Q: A histidine on one of the target's helices lies against both a phenylalanine and an aspartate of the starting binder. What are the two proteins?

A: The target is a probable bacterial nicotinate-nucleotide adenylyltransferase, and the binder is a nanobody. All structures here are computed, and each binding outcome is a judgment of a modelled interface, not a measurement.

Q: Here are the sequences, numbered consecutively along each chain rather than by an antibody scheme.

Target: MDNKKKERAGLFGGTFDPVHLGHLRAAEEIREQLSLDMVYFIPAAIPPHKNTTHTTPSGQRLDMLRLAVAENPRFDICDYELGKSTLSYTVETLRHLNELNPDSDYYFIVGNELFGEIETWKEYRGLFRLANFAVITRPGYSDANEAKLPLALENDFSYYKEKDDVRFYIDKNSKLIAFSKIRGLEISSTEIRRYVKSGRSIKYLVPASVEEYILSNNIYKTEEYL

Starting nanobody: QVQLQESGGGLVQPGGSLTLSCAASGYTSSIVVDGWFRQAPGKENEGVAAIDVEDGSTTYADSVKGRFTISRDNAKDTVYLRMNSLKPEDTAIYYCASEVEIFGGFDTEWYWGQGTQVTVSS

Modelled complex:
């Protein structure tokens, strides 16, 4: 029986406030390294302390994300978390996606710093029945060379192989943890928001369409926290 | 994950003072901004004050300028809101929140406390 080709899809969660070239480069590098068909960007909802009854902050983040991914046919958006009125746990999002697309092979993309705390995630062992994980490490001081399987997972995953700067671990169900070294770009959403507030240029830190959206709508120009 | 615990709320007379505190624990080395937000009955959530952890710069809502002071003890990962000259309009649930870096700093995520009630009433 031949294996039908499954869609291999990356899942890239974040706040994207705003989305920038660092996000887009990281997603594209992971897509190539793991030979993914698509990367879905999953913007986070506003926390449940009765975020406002209007959707302007989430709506603007979604607008910018749409502009950013429109340039790449291999990128798309999963707005599931924005449609919820409560805090989204990763396990709930993964469960939903598997119900919608049972023939997809998901790679949840996460930073090494958060992956090191995987045992604090809701139902964390169950996550690995729902998706593979792509753990990003970037060239820099220690994190790229010190990315290791968290202690909580040592009995569940074994070393599998290395290929193209990716170190793979595998479990009994053939699910993978891929430690992926990426080049990336040193750009941050916080830096972009500070630049806009102080009147500095953000050109070439974000796609031109995102820059135009930010400026035209006066986003981040005043006390974004207040 | 970052965990936030507020304290210091309560009932106070108009013109009085309170100091709120919020202790952060967990993955606190990546906190870049701490803030106080509030929600009055029947009103939208609003920002009150924020402090940048790196350079200490502060921002205040117009309605509280000159009366409220945000400060941070970096050694304890604790942020404070000193509230003076309190008015009935300041009655609200006050939430602390922290903006935390993720993905080695190219994105951030907000974590919120559970809130503490401040009631200003004669």
């Amino acid at each position: 029986m031949d294996n039908k080709k499954k869609e291999r899809a990356g899942l890239f969660g974040g706040t994207f406030d705003p989305v920038h070239l660092g996000h887009l480069r990281a997603a594209e590098e992971i897509r190539e390294q793991l030979s993914l068909d698509m990367v879905y960007f999953i913007p986070a909802a506003i926390p449940p302390h009765k975020n406002t009854t209007h959707t302007t902050p989430s709506g603007q983040r979604l607008d910018m994300l749409r502009l950013a991914v429109a340039e790449n046919p291999r990128f798309d958006i999963c707005d599931y978390e924005l449609g919820k009125s409560t805090l989204s746990y990763t396990v709930e999002t993964l469960r939903h996606l598997n119900e919608l697309n049972p023939d997809s092979d998901y790679y949840f993309i996460v930073g090494n710093e958060l992956f090191g705390e995987i045992e604090t995630w809701k139902e964390y062992r169950g996550l690995f029945r729902l998706a593979n994980f792509a753990v990003i490490t970037r060239p820099g001081y220690s994190d790229a060379n010190e990315a290791k399987l968290p202690l909580a997972l040592e009995n569940d995953f074994s070393y599998y192989k290395e290929k193209d700067d990716v170190r793979f671990y595998i479990d009994k169900n053939s699910k993978l943890i891929a430690f992926s070294k990426i080049r990336g770009l040193e750009i941050s959403s916080t830096e972009i928001r500070r630049y806009v507030k102080s009147g500095r240029s953000i050109k070439y830190l974000v796609p031109a369409s995102v820059e135009e959206y930010i400026l035209s709508n006066n986003i981040y120009k005043t006390e974004e926290y207040l | 994950q970052v965990q936030l615990q507020e304290s210091g709320g309560g009932l106070v007379q108009p013109g009085g003072s309170l100091t709120l505190s919020c202790a952060a624990s967990g993955y606190t080395s990546s906190i870049v901004v701490d803030g106080w937000f509030r929600q009055a009955p029947g009103k939208e959530n609003e920002g009150v004050a924020a402090i940048d952890v790196e350079d200490g710069s502060t921002t205040y809502a117009d309605s509280v300028k000159g009366r409220f002071t945000i400060s941070r003890d970096n050694a304890k990962d604790t942020v404070y809101l000193r509230m003076n000259s309190l008015k009935p309009e300041d009655t609200a649930i006050y939430y602390c929140a922290s903006e935390v870096e993720i993905f080695g700093g190219f994105d951030t995520e907000w974590y919120w406390g559970q809130g503490t009630q401040v009631t200003v009433s004669s």

How do they meet?

A: That histidine is the target's H23, and its partners are F106 and D107 in the binder's CDR3 loop. Nearby, binder F103 rests against target strand residues. Each trial alters the template, meaning the best design so far.

Q: Is F103Y+F106W+D107L predicted to bind less or more avidly than the starting template?

A: Far less avidly. No reliable pose emerges, so only the old contacts can be described. In this CDR3 stretch, F103 sits against the target's F12, I109, V110, G111 and I136, and F106 against F12, H20, H23, A26 and R138. D107 hydrogen-bonds to target H23 and the backbone of T15 and F16. Larger rings may crowd the site, and a leucine side chain cannot form hydrogen bonds, but the replacements cannot be judged separately.

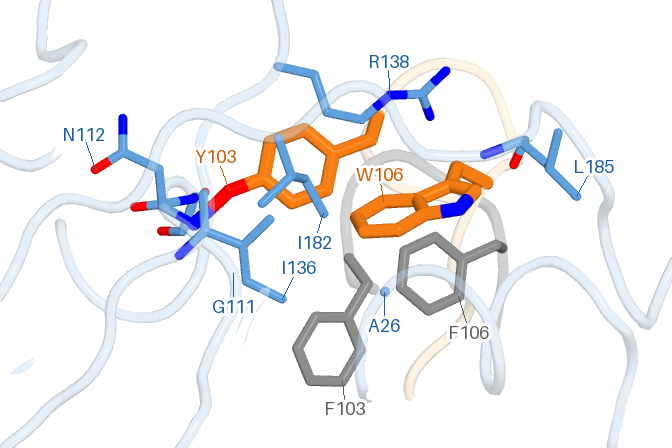
Binder F106W and F103Y near target A26, G111, I136 and R138, with old side chains gray, new ones orange and target residues blue. Dashes in these pictures mark polar contacts in a single prediction; the discussion ignores those that don't recur across predictions.

Q: Does A50I leave predicted binding unchanged?

A: Yes, essentially. In CDR2, the alanine touches the target's Y225, while isoleucine touches L226 instead. Trading one nonpolar contact for another seems to add little, and the template stays.

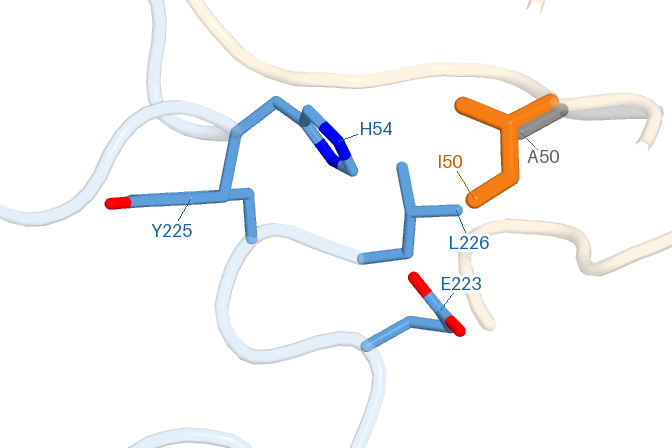
Binder A50I near target E223, Y225 and L226.

Q: Does F106M+D107A+T108H gain or lose affinity in the prediction?

A: It loses affinity, and its placement is uncertain. Alanine cannot reproduce the side-chain hydrogen bonds of binder D107. Binder T108, whose backbone bonds to the target's T15, also becomes bulkier. Losing D107 is a plausible cause, shared with the first trial, though neither trial isolates it.

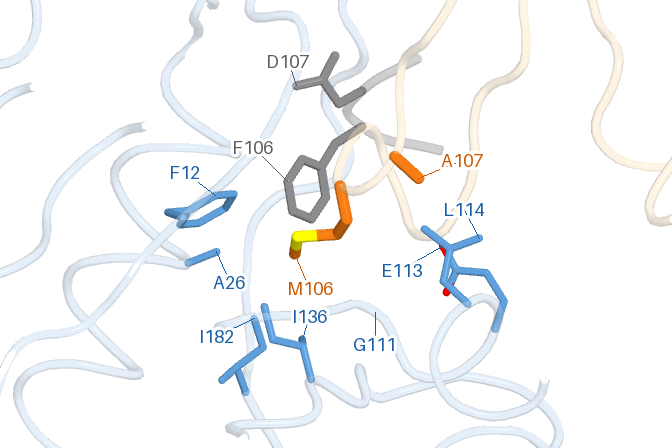
Binder F106M and D107A, overlaid on the template's pose, near target F12, A26, L114 and I136.

Q: Does Y27M sacrifice modelled binding strength?

A: No, strength improves, and this becomes the template. The CDR1 tyrosine lies against the target's helical E113 and E117, whereas methionine keeps only E113. Elsewhere, the backbone of binder F106 gains a hydrogen bond to target H23. A flexible side chain may let the nanobody settle better, since the local contacts alone do not explain the gain.

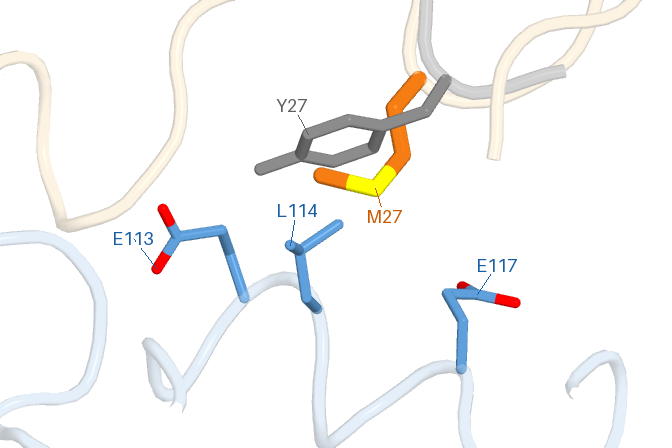
Binder Y27M near target E113, L114 and E117.

Q: Is the E99D+G105S+W110D variant expected to outperform the template?

A: No, it underperforms badly, with no dependable pose. All these positions are in CDR3. In the template, E99 forms a salt bridge with the target's R193, which a shorter aspartate might not reach. G105 only grazes target Y141 and S188, and W110 has no consistent partner on the target. The loop's shape may suffer, but no single replacement can be blamed.

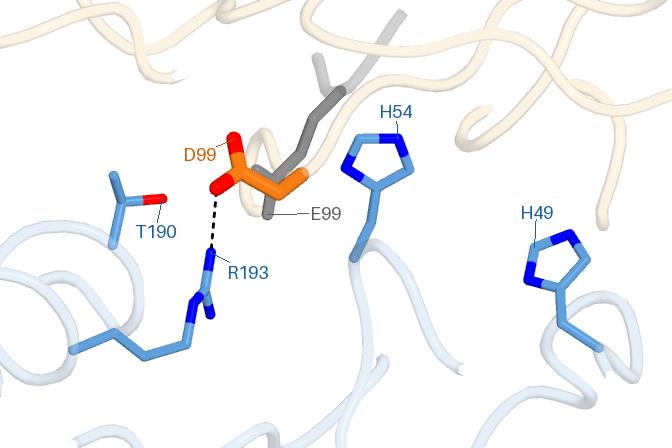
Binder E99D near target H49, T190 and R193.

Q: Would G104S impair recognition of the target, according to the prediction?

A: No, recognition stays about steady. The backbone of this CDR3 glycine hydrogen-bonds to the target's R138 and Y141. Serine keeps those bonds, adds a backbone bond to E113 and leans against Y141. There seems to be room for a small side chain, but the extra contacts bring no clear benefit, so glycine stays.

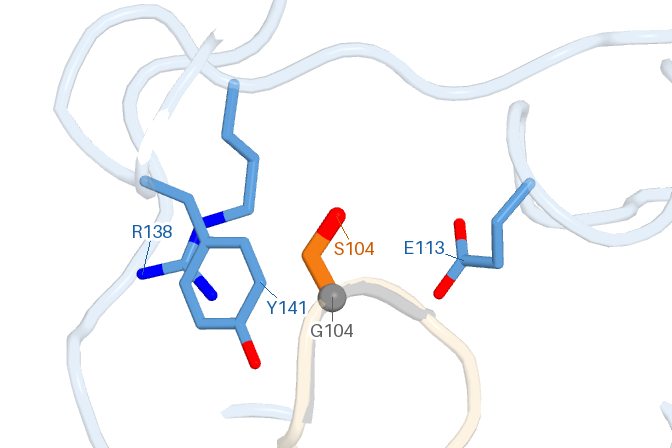
Binder G104S near target E113, R138 and Y141.

Q: Does F106Y bind less or more avidly than the template in the model?

A: About equally avidly. Tyrosine preserves this position's backbone bonds to the target's H20, H23 and S189, and adds hydrogen bonds to R138 and the backbone of L185. Its ring gives up target F12 and H23 for G22, R138 and L185. The new polar contacts may only offset the lost packing and the cost of taking a hydroxyl out of water. The template stands.

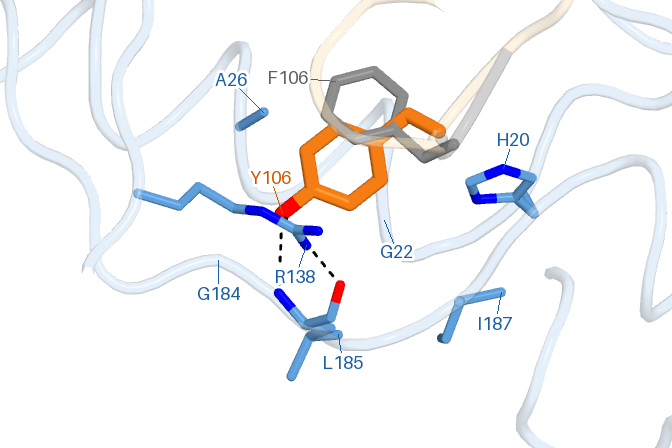
Binder F106Y near target H20, G22, A26, R138 and L185.

Q: Is predicted binding unchanged by M27Y+F103L+E109Q?

A: Yes, roughly, so none is kept. The restored tyrosine again reaches the target's E117, and binder V33 regains target Y225. Leucine at 103 holds on to target F12, V110 and I136 and makes a backbone bond to E113, but loses I109 and G111. Binder 109, in CDR3, only brushes the target either way. A smaller hydrophobic residue appears workable at 103, although opposing effects could be cancelling.

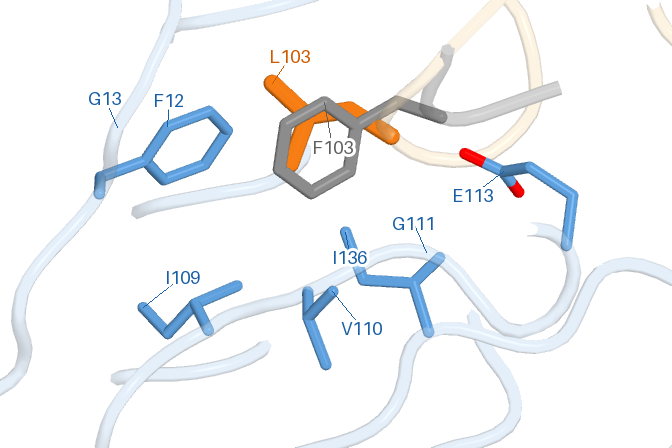
Binder F103L near target F12, I109, V110, G111 and I136.

Q: Does the W110T variant gain or lose predicted affinity?

A: It loses a great deal, and no convincing pose remains. Contacts do not explain this, since the tryptophan has no stable hold on the target in the template. Its bulk may support the conformation of CDR3, which would also fit the poor result of the combination containing W110D.

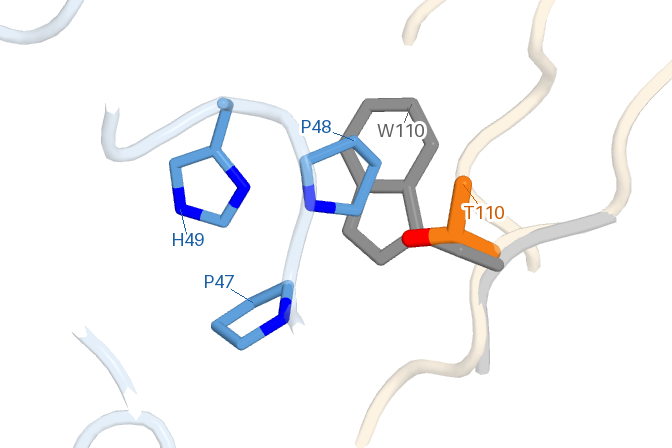
Binder W110T, overlaid on the template's pose, near target P47, P48 and H49.

Q: Is any computed binding strength sacrificed by F106M alone?

A: No, strength improves, and it joins M27 in the template. Methionine lies against the target's helical G22, H23 and A26, giving up F12, while its backbone still bonds to H20 and S189. The backbones of binder F103 and G105 gain bonds to target R138 and S188, respectively. A flexible hydrophobic chain may seat the loop better than a ring does. This also points toward D107A or T108H as the trouble in the earlier combination with F106M.

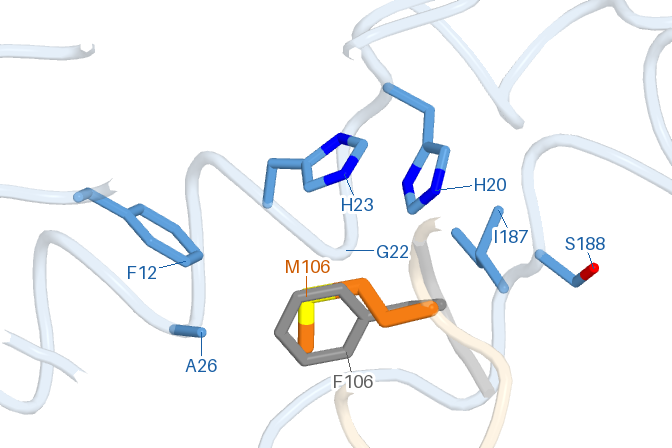
Binder F106M near target F12, H20, G22, H23 and A26.

Q: Is E54D predicted to outperform the template?

A: No, performance is on par, and it is not adopted. The CDR2 glutamate forms a salt bridge with the target's R194, which the shorter aspartate scarcely reaches. Binder N45 picks up target P48, while the backbones of binder F103 and G104 lose their bonds to target E113. The bridge appears dispensable, perhaps because water competes for such charges.

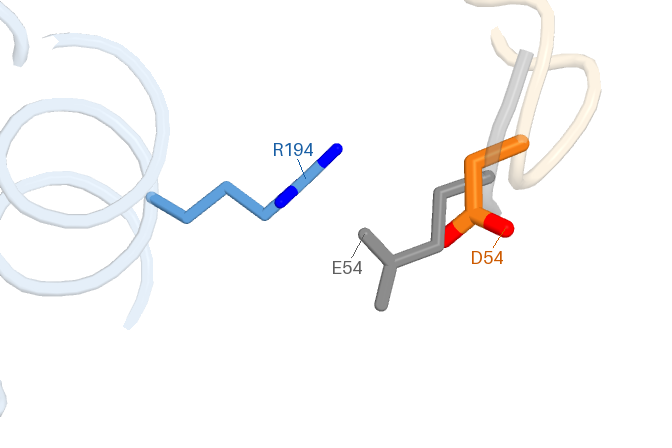
Binder E54D near target R194.

Q: Would D52Q+E54D+D55W impair recognition in the model?

A: Yes, recognition is impaired. The acids at CDR2 positions 52 and 54 both lose their salt bridges to the target's R194. Q52 merely skims target Y225, and W55, like the aspartate before it, finds no lasting partner. The nanobody shifts, and binder M106 leaves target A26. Binder Q1, N45 and W110 gain contacts with target T120, P48 and P47, respectively, apparently without compensating. As E54D alone is neutral, the other replacements or the combination probably account for the loss.

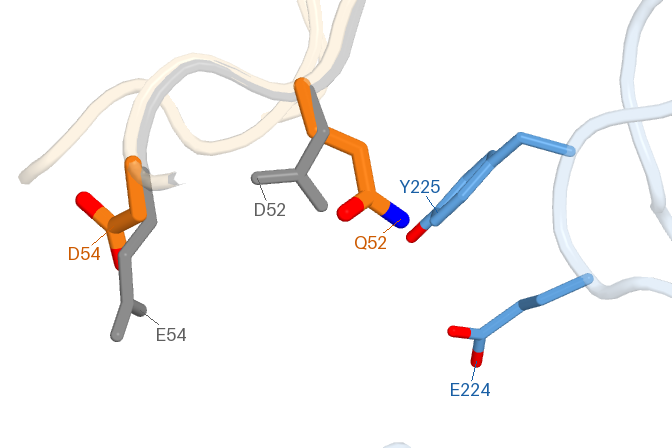
Binder D52Q and E54D near target E224 and Y225, with the old binder overlaid on the new pose.

Q: Should G105R bind less or more avidly than the template, going by the prediction?

A: About equally avidly, so the template stays. Arginine keeps the backbone bond to the target's S188 and forms a salt bridge with E191. However, it also approaches the positively charged target R194, and binder A50 loses target Y225. Attraction and repulsion may roughly balance.

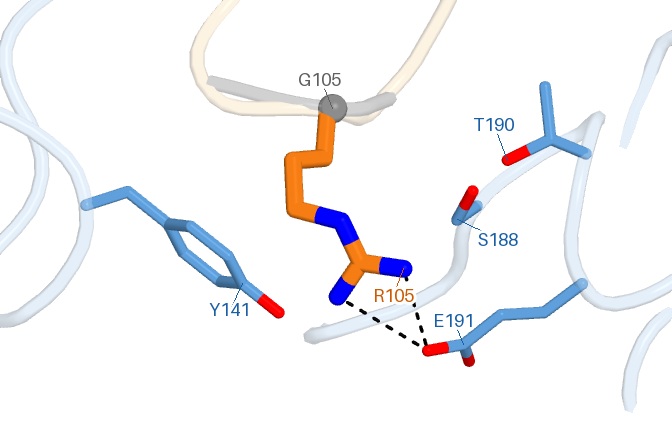
Binder G105R near target S188, T190 and E191.

Q: Does E54D+G105R+E109K leave modelled binding unchanged?

A: No, binding goes up, and this becomes the template. The pose shifts, and R105 bridges to the target's E191 without the close approach to R194. K109 rests against target A44, where glutamate only brushed T15 and L114. Binder Q1 gains target Y89 and T90, and the M27 backbone bonds to target E117. Meanwhile, binder D52, D54 and E99 no longer bridge to target R194 or R193, and binder A50 leaves target Y225. E54D and G105R are each neutral alone, but E109K is never tried alone, so the gain belongs to the combination.

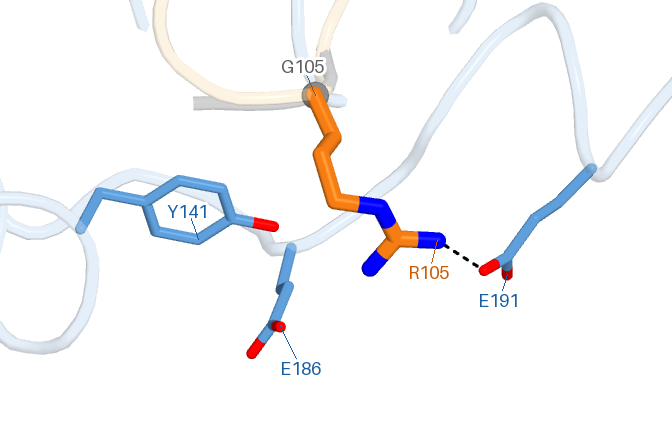
Binder G105R near target Y141, E186 and E191.

Q: Which design is best overall?

A: The one carrying Y27M+E54D+G105R+F106M+E109K. It is predicted to bind far better than the starting nanobody, with a confidently modelled interface.

Final nanobody: QVQLQESGGGLVQPGGSLTLSCAASGMTSSIVVDGWFRQAPGKENEGVAAIDVDDGSTTYADSVKGRFTISRDNAKDTVYLRMNSLKPEDTAIYYCASEVEIFGRMDTKWYWGQGTQVTVSS

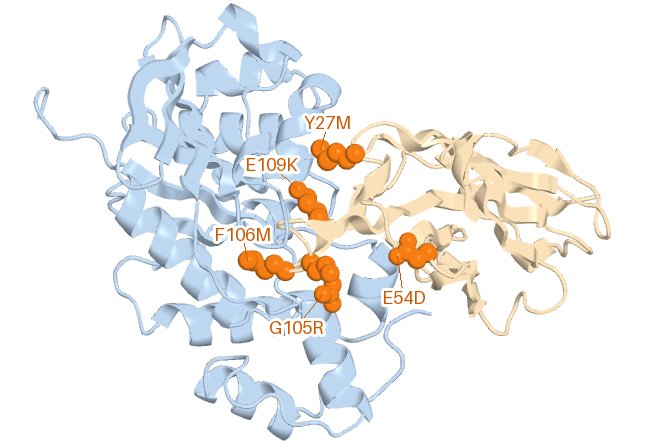
The final complex, with the target pale blue, the binder pale orange and side chains that differ from the start as orange spheres.

Q: What does this target want from a binder?

A: The predictions favor an interface centred on CDR3. Binder 103 suits a hydrophobic side chain against the target's F12 and I136. At 106, methionine does better than phenylalanine or tyrosine beside target H23. Aspartate at 107 supplies hydrogen bonds to target H23 and the T15 and F16 backbone. Tryptophan is favored at 110, and in the final pose it joins the binder's framework residues F37, N45 and W112 around the target's loop from A45 to K50.

Methionine is also favored at binder 27, against the target helix bearing E117. Arginine at 105 pairs with target E191, but shows an advantage only alongside D54 and K109.

The predictions argue against a small polar residue at 110 and, less conclusively, against losing D107 or replacing several CDR2 acids together. An added hydrogen bond or salt bridge is not enough by itself to improve predicted binding.